# Shaping a helical minibinder against a DUF3052 protein

The target is a DUF3052 domain-containing protein from the Bacteroidota/Chlorobiota group, and the sequence used here may be just one domain of it. The site combines a helix, neighbouring strands and a stretch near the C-terminus. An 87-residue minibinder lays its second helix across this surface.

Target sequence: MNKEQLLKKLRLEGEQAVLIVNAPKEYLTLLGARKYSTKPLKSDEGKYDFVQLFSSSQTQLEKLVVQCSKVGKYNCIFWACYPKGGGMIKTDIRRDSVWTALEKAGLHPVSQVAIDETWSALRGRPPEMVGKKDEADSSTEADT

Starting binder sequence: MIEEIERAERVIRRYLREIENLSKSEIEDLLMEVKIMFHNFKYRYEREVRRYRNGDEGGEGNEWLRELRKFIIFLEELIDILEKMLE

Predicted starting complex, target first:
């Protein structure tokens, strides 16, 4: 997969405050020299424009979604990443349980992206923002 | 916009043309994509209906609402089919 195409689909941009939690080494290597934080601190309420978390257990997923939602800005870009079904990573996470975890934290799923052959990402937004375009995504051709 | 519906429909139909060749994992991915579309368009539909009932002149027109409703029904039927395929 092309690195720049993936980052564009994830809406990861250079001027964002970025939090990436529990990411696999391969993903972090792909990001290169981009700046990001890795720990959701309570003191960071509303700090981040872009929040991405990785989990292979349902219990951890639910905990991280709640923690990370508190440190993201209202309507920030929020990704919950989980292992693909039938892949190499053993997991108790199912697609509907990721959906439910987001909803419990007040976020409704609005898109998904295949990060690689191992990981998928599900984007959540506040319910009142569902179906509305992002301010940075004014072009209908931005989705490649 | 109606253009958005047409684009979404083209993507879905591409998958459907080869549905017999899709793995269970690929069918699961398609189901998630269709559920996301259904959710997004349903929220948008409900919001525009409320605007129309409240006399909000800035909302989408009746033609748009009819096309959106038809697409939502199509997505709902497709979800049911895909879920049965995964049983």
């Amino acid at each position: 997969m092309n690195k720049e195409q993936l980052l564009k689909k994830l809406r990861l941009e250079g001027e964002q405050a970025v939090l990436i939690v529990n990411a696999p080494k391969e993903y972090l290597t792909l990001l290169g020299a981009r700046k990001y934080s890795t720990k959701p601190l309570k003191s960071d309420e509303g700090k981040y424009d872009f929040v991405q978390l990785f989990s292979s257990s349902q219990t951890q997923l639910e905990k991280l979604v709640v923690q990370c939602s508190k440190v993201g800005k209202y309507n920030c870009i929020f990704w919950a990443c989980y292992p693909k079904g039938g892949g190499m990573i053993k997991t108790d996470i199912r697609r509907d349980s990721v959906w439910t975890a987001l909803e419990k934290a007040g976020l409704h799923p609005v898109s998904q992206v295949a990060i690689d052959e191992t990981w998928s990402a599900l984007r959540g937004r506040p319910p009142e923002m569902v179906g509305k375009k992002d301010e940075a995504d004014s072009s209908t051709e931005a989705d490649t | 916009m109606i253009e958005e519906i047409e684009r979404a429909e083209r993507v879905i139909r591409r998958y459907l043309r080869e549905i017999e060749n899709l793995s269970k994992s690929e069918i699961e991915d398609l189901l998630m994509e269709v559920k996301i579309m259904f959710h997004n368009f349903k929220y948008r539909y409900e919001r525009e209906v409320r605007r129309y009932r409240n006399g909000d002149e800035g909302g989408e027109g009746n033609e748009w609402l009819r096309e959106l409703r038809k697409f939502i029904i199509f997505l709902e039927e497709l979800i049911d089919i895909l879920e049965k395929m995964l049983e």

On the target, the helix carries Arg95 and Trp99, the strands supply His108 through Gln112 and Leu122, and the C-terminal stretch includes Pro127 through Lys132. Below, a changed residue always belongs to the binder and its contact partners to the target. Each variant is built on the current lead, the best design so far, and compared with it.

All structures and binding outcomes here are model predictions, and experiments might show something different.

## Polar contacts along the target's strand

The first variant changes Glu33 to Lys. The glutamate hydrogen-bonds to the target's Gln112. The predicted binding outlook is negative, and the starting design remains the lead. The variant has no reliable placement on the target, so its contacts cannot be read. Lysine reverses the charge and cannot accept a hydrogen bond as glutamate does, which may explain the loss.

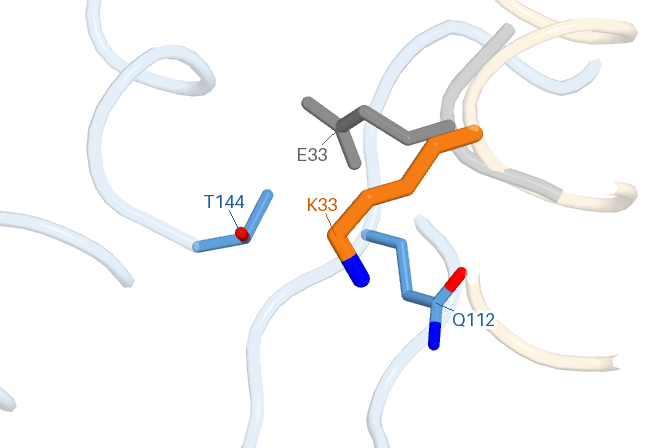
Glu33 to Lys near the target's Gln112 and Thr144, with the old side chain in gray, the new one in orange and target residues in blue. Here and below, any dashes link polar atoms that lie close in one sampled model; some don't hold up in repeat predictions, and the text doesn't count them.

Next comes Asn40 to Ser. The asparagine rests against the target's Val110 and hydrogen-bonds to its backbone. Predicted affinity is higher than the lead's, and Ser40 is carried forward. The serine only grazes Val130 and Gly131, so the contacts do not explain the gain. A smaller side chain may simply let the helix settle more comfortably.

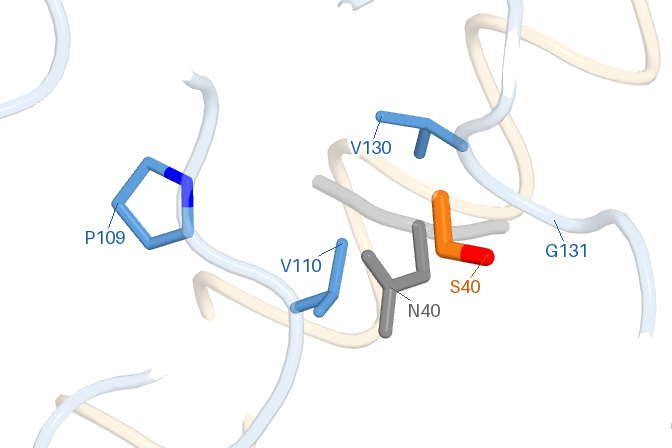
Asn40 to Ser, with the target's Pro109, Val110, Val130 and Gly131.

## From the Trp99 patch to the Val130 loop

One variant pairs Met32 to Glu with Arg47 to Leu. The methionine lies against the target's Arg95, Trp99, Gln112 and Leu122. The arginine hydrogen-bonds to the backbone of Val130 and sits against the similarly charged Lys132. Under these changes, predicted affinity goes down, and neither is kept.

Glu32 forms a salt bridge with Arg95 but gives up the broad packing, and Leu47 finds no lasting partner. The binder shifts, bringing its N-terminus toward the target's tail, while its Asp29 and Glu33 lose their hydrogen bonds to Gln112. Either change could be responsible.

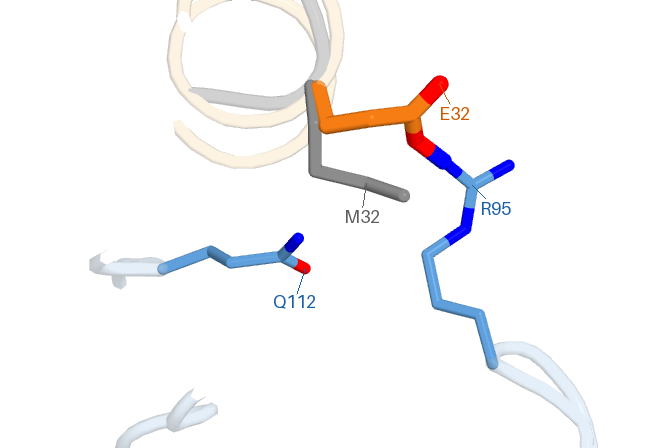
Met32 to Glu near the target's Arg95 and Gln112, with the old binder superimposed on the new pose.

Now Arg47 changes alone, to Gln, at the same spot beside the target's Val130 and Lys132. Introduce the glutamine and the prediction is a decline in binding, so arginine stays. Gln47 makes no stable contact, the binder moves, and its Tyr43 comes away from His108 and Val130. Arginine's reach to the loop backbone seems to hold this end of the helix in place, despite the positive charge nearby.

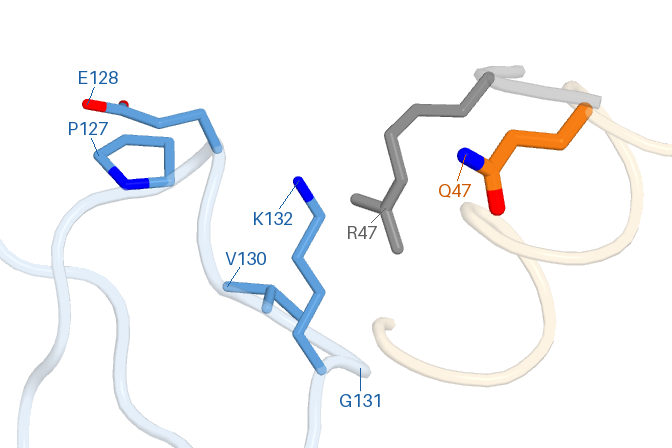
Arg47 to Gln beside the target's Pro127, Glu128, Val130, Gly131 and Lys132.

One helical turn away is the change Tyr43 to Ile. In the current lead, the tyrosine leans on the target's His108 and Val130. With this variant, binding is expected to increase, and it becomes the lead. Isoleucine keeps both partners, and the binder's Ser40 gains a hydrogen bond to His108. A compact hydrophobic side chain probably fills the space adequately while letting the serine approach the histidine.

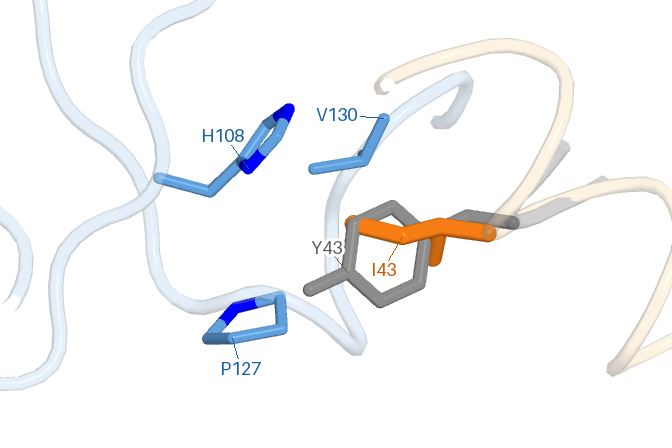
Tyr43 to Ile, with the target's His108, Pro127 and Val130.

The following variant changes Arg44 to Glu, where the arginine rests on the target's Val130 and Gly131. The predicted binding outlook is neutral, and the lead is unchanged. Glutamate still touches Gly131. Since reversing the charge does so little, this position probably offers only peripheral packing.

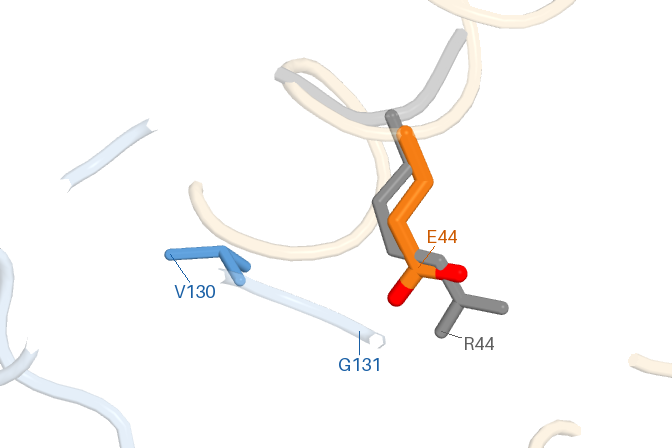
Arg44 to Glu beside the target's Val130 and Gly131.

## Around Arg95 and along the binding helix

Met1 to Gly and Ser25 to Glu arrive together. The methionine, at the binder's N-terminus, has no regular partner, and the serine just brushes the target's Arg95. Computed affinity is higher than the current lead's, and both changes are kept. Gly1 stays clear of the target, while Glu25 lies against Gly85 and forms a salt bridge with Arg95. That charge pairing is a plausible explanation, although neither change is tested alone.

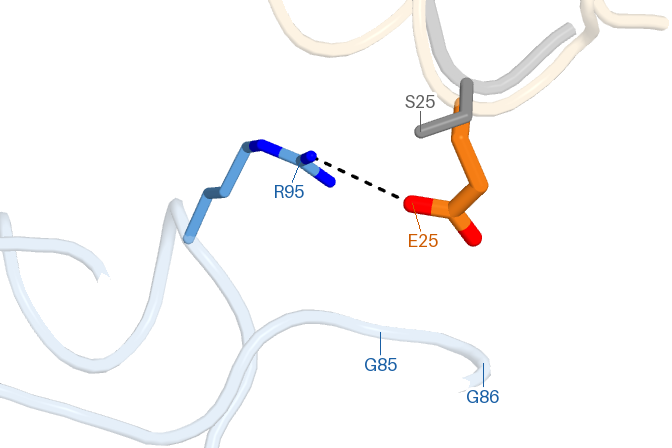
Ser25 to Glu, with the target's Gly85, Gly86 and Arg95.

Another variant combines Asp29 to Gln, Glu33 to Gln, Arg47 to Tyr and Arg51 to Lys. Asp29 pairs with the target's Arg95 and makes a backbone hydrogen bond with Gln112, which Glu33 also binds. Arg47 now hydrogen-bonds to the backbones of Glu128 and Val130, while Arg51 has no consistent partner. Under this set, predicted affinity falls steeply, and the lead stands. No trustworthy arrangement of the complex emerges. Polar anchors at both ends of the interface are altered at once, so the loss cannot be traced to one of them.

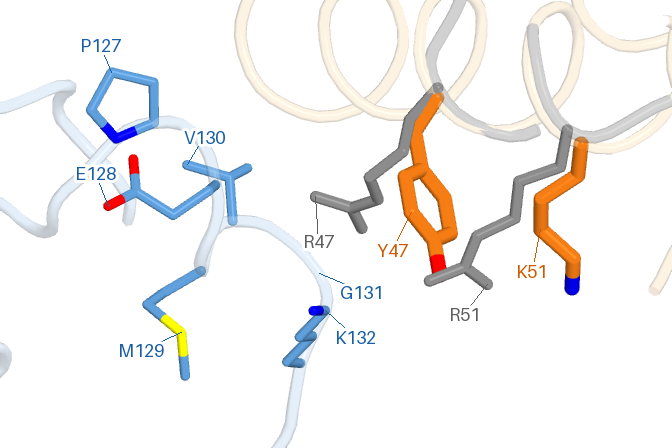
Arg47 to Tyr and Arg51 to Lys beside the target's Pro127 through Lys132.

The next set is Glu28 to Gln, Met32 to Gly, Glu33 to Gln and Arg47 to Lys. Glu28 forms a salt bridge with the target's Arg95, Met32 covers the patch around Trp99, Glu33 bonds to Gln112, and Arg47 holds the loop backbone. Introduce these and the result is a large predicted decline in binding, so all are discarded. The binder's position is too uncertain to interpret. Glycine removes a packing side chain and tends to destabilize helices, but the lost acidic charges or lysine's different bonding geometry could matter as well.

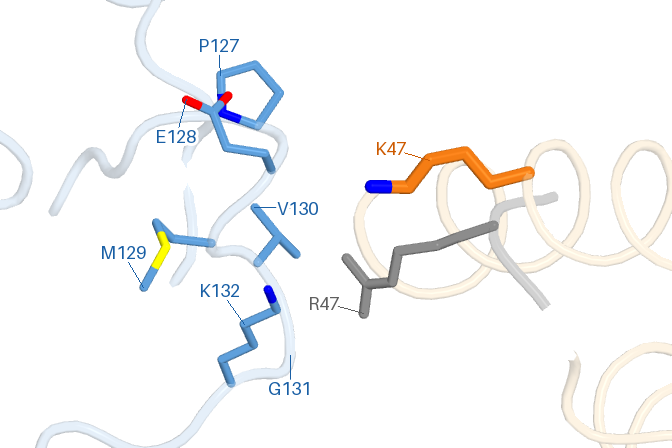
Arg47 to Lys beside the target's Pro127 through Lys132.

Glu28 to Tyr, Met32 to Glu, His39 to Leu and Arg44 to Asn make up another variant. The original residues contact, in order, the target's Arg95, the Trp99 and Leu122 patch, Trp99 again, and Val130 with Gly131. Binding is expected to decrease sharply relative to the current lead, which is retained. Again there is no dependable model of the complex. Placing a charge on a largely hydrophobic patch may be costly, but Glu32 is never examined on its own.

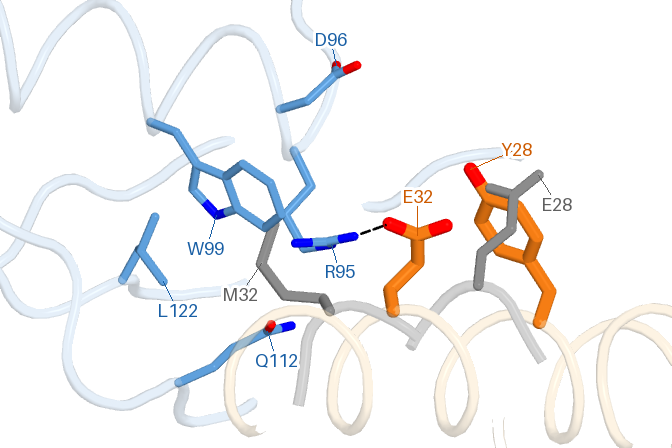
Met32 to Glu and Glu28 to Tyr, with the target's Arg95, Asp96, Trp99, Gln112 and Leu122.

## The centre of the site, between Trp99 and the strands

His39 to Ser alters a residue that lies against the target's Trp99. The predicted outlook for binding is neutral, so histidine stays. Ser39 still touches Trp99 and gains a hydrogen bond to His108, while the binder's Ser40 loses its own bond to that residue. One bond appears to substitute for the other.

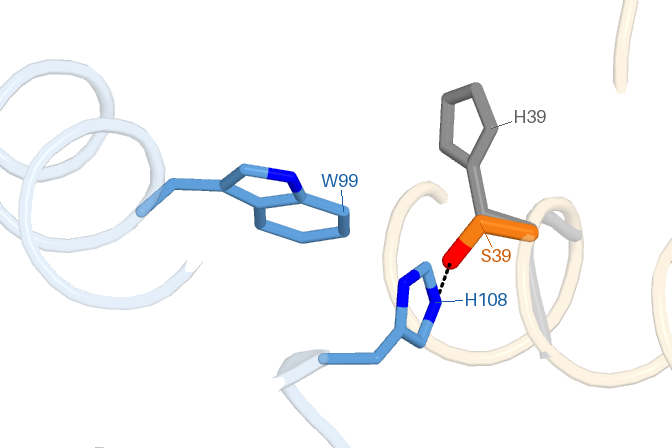
His39 to Ser, with the target's Trp99 and His108.

Ile36 to Met comes with Arg51 to Gln. The isoleucine nestles between the target's Trp99 and the strand from Pro109 to Gln112, whereas Arg51 makes no sustained contact. Predicted affinity is lower than the current lead's, and the pair is dropped.

Met36 keeps those partners and also reaches Leu122, and Gln51 stays unengaged. Elsewhere, the binder's Glu25 loses its salt bridge with Arg95 and its Arg44 leaves Val130. The longer methionine may disturb how the helix sits, although a contribution from position 51 cannot be excluded.

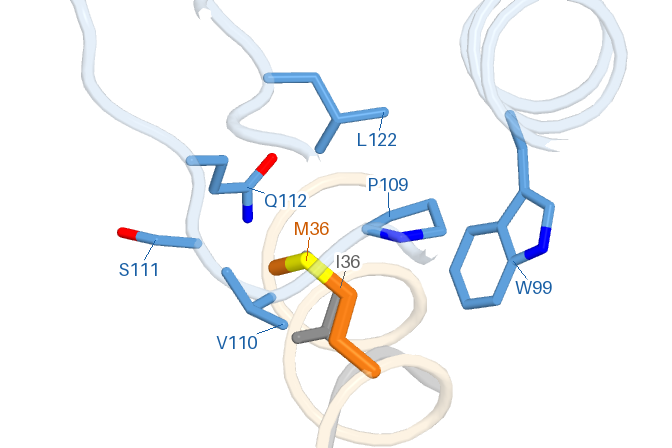
Ile36 to Met among the target's Trp99, Pro109 through Gln112, and Leu122.

A broader variant carries Glu20 to Ala, Met37 to Ala, His39 to Ser and Arg44 to Val. Glu20, in the first helix, and Met37 have no steady partners. His39 touches the target's Trp99, and Arg44 touches Val130 and Gly131. Under these changes, predicted affinity holds steady, and the lead is not replaced. The alanines make no lasting contacts, Ser39 again takes over the His108 bond from Ser40, and Val44 rests on Val130. These positions seem tolerant, at least in this combination.

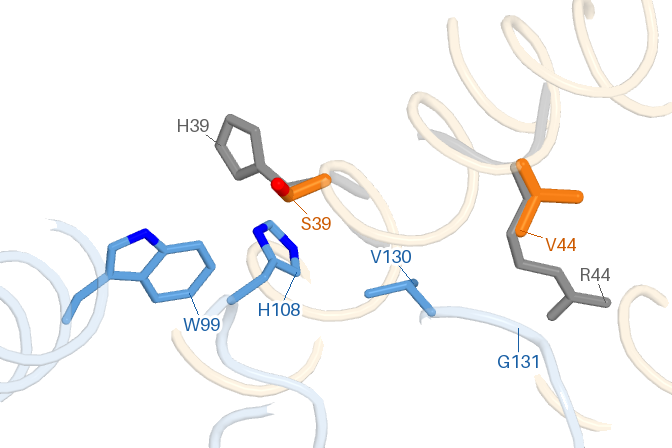
His39 to Ser and Arg44 to Val, with the target's Trp99, His108, Val130 and Gly131.

Next are Met32 to Phe, Glu33 to Asp, Arg44 to Val and Leu82 to Ile. Met32 lies on the target's Arg95, Trp99, Gln112 and Leu122, Glu33 bonds to Gln112, and Arg44 rests on Val130 and Gly131. The binder's Leu82, in its third helix, is outside the interface. Introduce this set and binding is predicted to improve, so all four changes enter the lead.

Phe32 keeps the methionine's partners, Asp33 both bonds to and presses against Gln112, Val44 touches Val130, and Ile82 stays out of contact. A rigid aromatic ring could suit the patch beside Trp99, but the gain cannot be assigned to any single change.

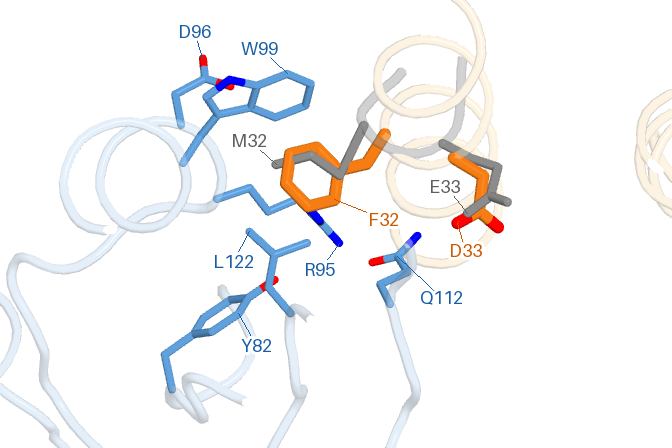
Met32 to Phe and Glu33 to Asp, with the target's Tyr82, Arg95, Asp96, Trp99, Gln112 and Leu122.

## The outer helices and the strand-facing side

Asp80 to Ala changes a third-helix residue with no regular target contact. Binding is expected to stay level with the current lead, which keeps its aspartate. The alanine makes no contact either, which fits the lack of effect.

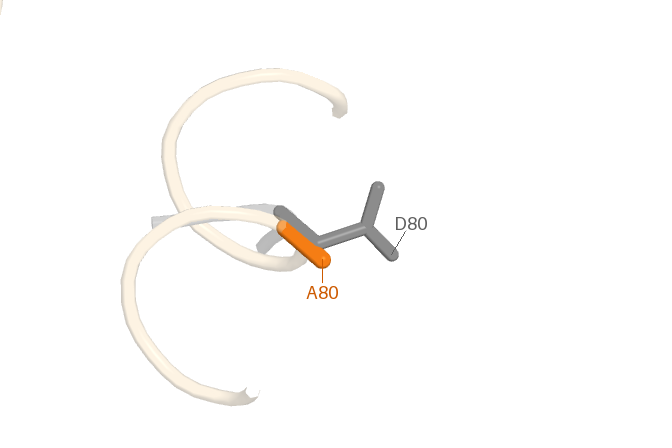
Asp80 to Ala, with no target residue near enough to draw.

Back on the binding helix, one variant combines Asp33 to Tyr, Ile36 to Leu, His39 to Val and Ser40 to Asp. Asp33 engages the target's Gln112, Ile36 sits on Trp99, Val110 and Ser111, and His39 touches Trp99. Ser40 hydrogen-bonds to His108 and the backbone of Pro109. The predicted binding outlook is strongly negative, and none is adopted. The complex cannot be modelled with any certainty. Added bulk at position 33 or a partly buried charge at position 40 might be at fault, but so might the other changes.

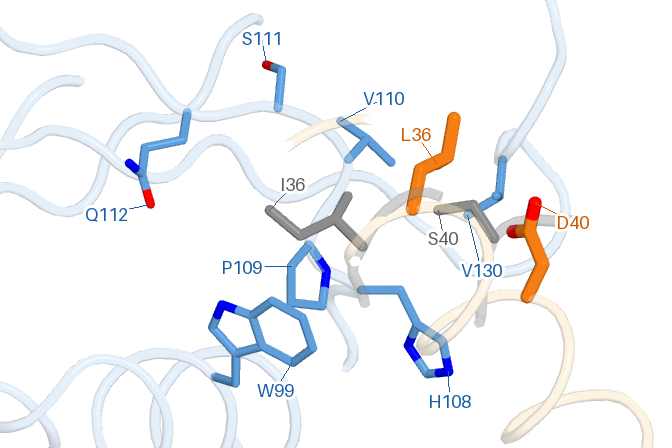
Ile36 to Leu and Ser40 to Asp, with the target's Trp99, His108 through Gln112, and Val130.

Arg14 to Ala affects the first helix, where the arginine has no persistent partner on the target. Computed affinity is similar to the current lead's, and the change is left out. Ala14 is also away from the interface, so this charge seems to contribute little.

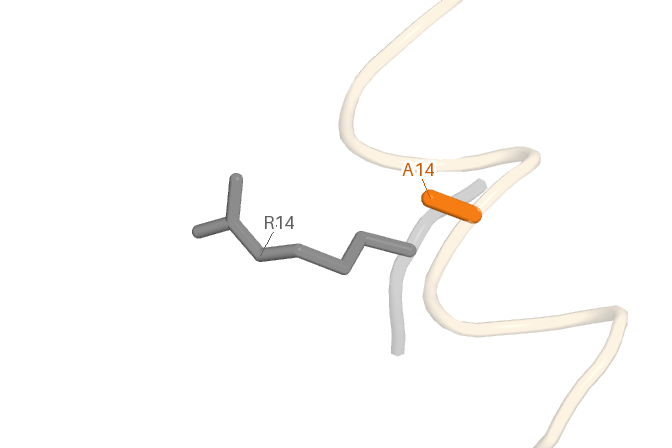
Arg14 to Ala, with no target residue within drawing distance.

Ile36 to Phe is tried on its own, replacing the side chain that sits on the target's Trp99, Val110 and Ser111. Under this change, predicted affinity goes down, and isoleucine stays. The ring additionally reaches Pro109, Gln112 and Leu122. However, the binder's Phe32 loses Gln112 and Leu122, and its Glu28 loses the salt bridge with Arg95. As with methionine here, wider reach comes with losses elsewhere, suggesting that a larger side chain crowds the fit.

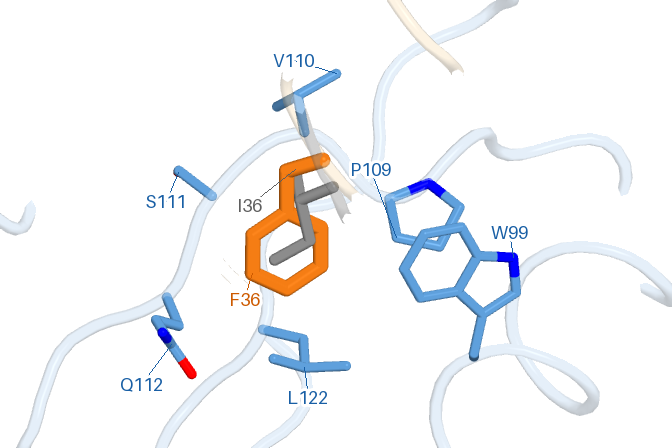
Ile36 to Phe among the target's Trp99, Pro109 through Gln112, and Leu122.

Asp33 to Glu restores the starting residue at a position where aspartate bonds to and lies against the target's Gln112. Introduce it and no real shift in binding is predicted, so Asp33 remains. Glutamate keeps the hydrogen bond, and the binder's Glu25 gains one to the backbone of Gly85. Either acid appears to serve, which suggests that shortening this side chain was not the main source of the earlier gain.

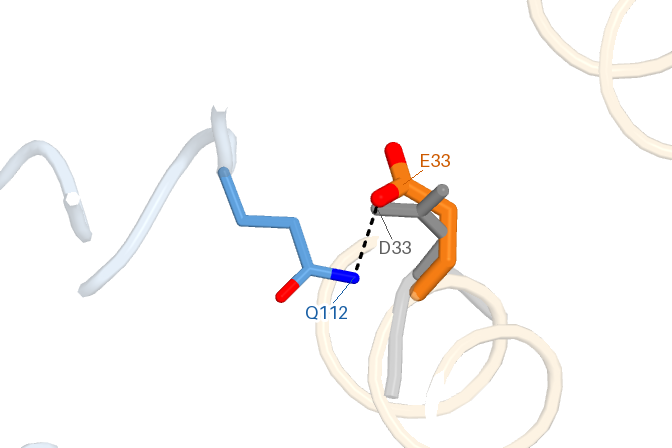
Asp33 to Glu beside the target's Gln112.

## What this target wants from a binder

The best design overall carries Met1 to Gly, Ser25 to Glu, Met32 to Phe, Glu33 to Asp, Asn40 to Ser, Tyr43 to Ile, Arg44 to Val and Leu82 to Ile. Its interface is modelled with confidence, and it is predicted to bind far better than the starting design.

Final binder sequence: GIEEIERAERVIRRYLREIENLSKEEIEDLLFDVKIMFHSFKIVYEREVRRYRNGDEGGEGNEWLRELRKFIIFLEELIDIIEKMLE

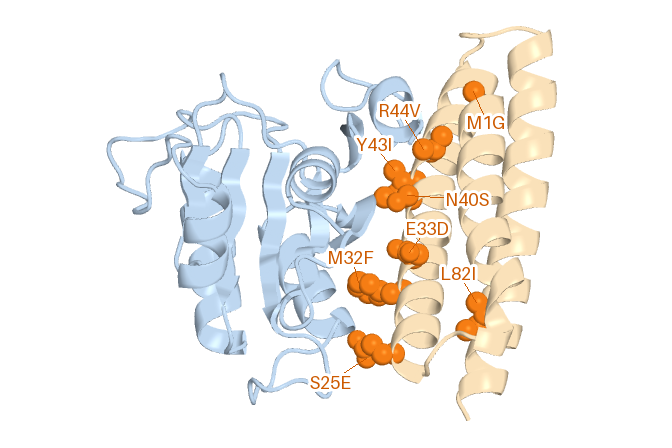
The whole final complex, with the target in pale blue, the binder in pale orange and the side chains that differ from the start as orange spheres.

The predictions favor a helix with a hydrophobic centre and polar anchors at both ends. At one end, the binder's Glu25, Glu28 and Asp29 surround the target's Arg95, and an acid of either length at position 33 bonds to Gln112. In the centre, phenylalanine or methionine at position 32 covers Trp99 and Leu122, while the compact Ile36 fits between Trp99 and the strand.

Farther along, the predictions favor a small serine at binder position 40, bonding to the target's His108 and the Pro109 backbone, and isoleucine at position 43 against His108 and Val130. The binder's Arg47 secures the far end through the backbones of Glu128 and Val130. Positions 39 and 44 allow some variety, and alanine at position 14 or 80 makes little predicted difference.

The predictions argue against lysine at position 33, a bulkier residue at 36 and a shorter, neutral one at 47. They also disfavor replacing several anchors at once, and a new contact is of doubtful value if it displaces those that already seat the helix.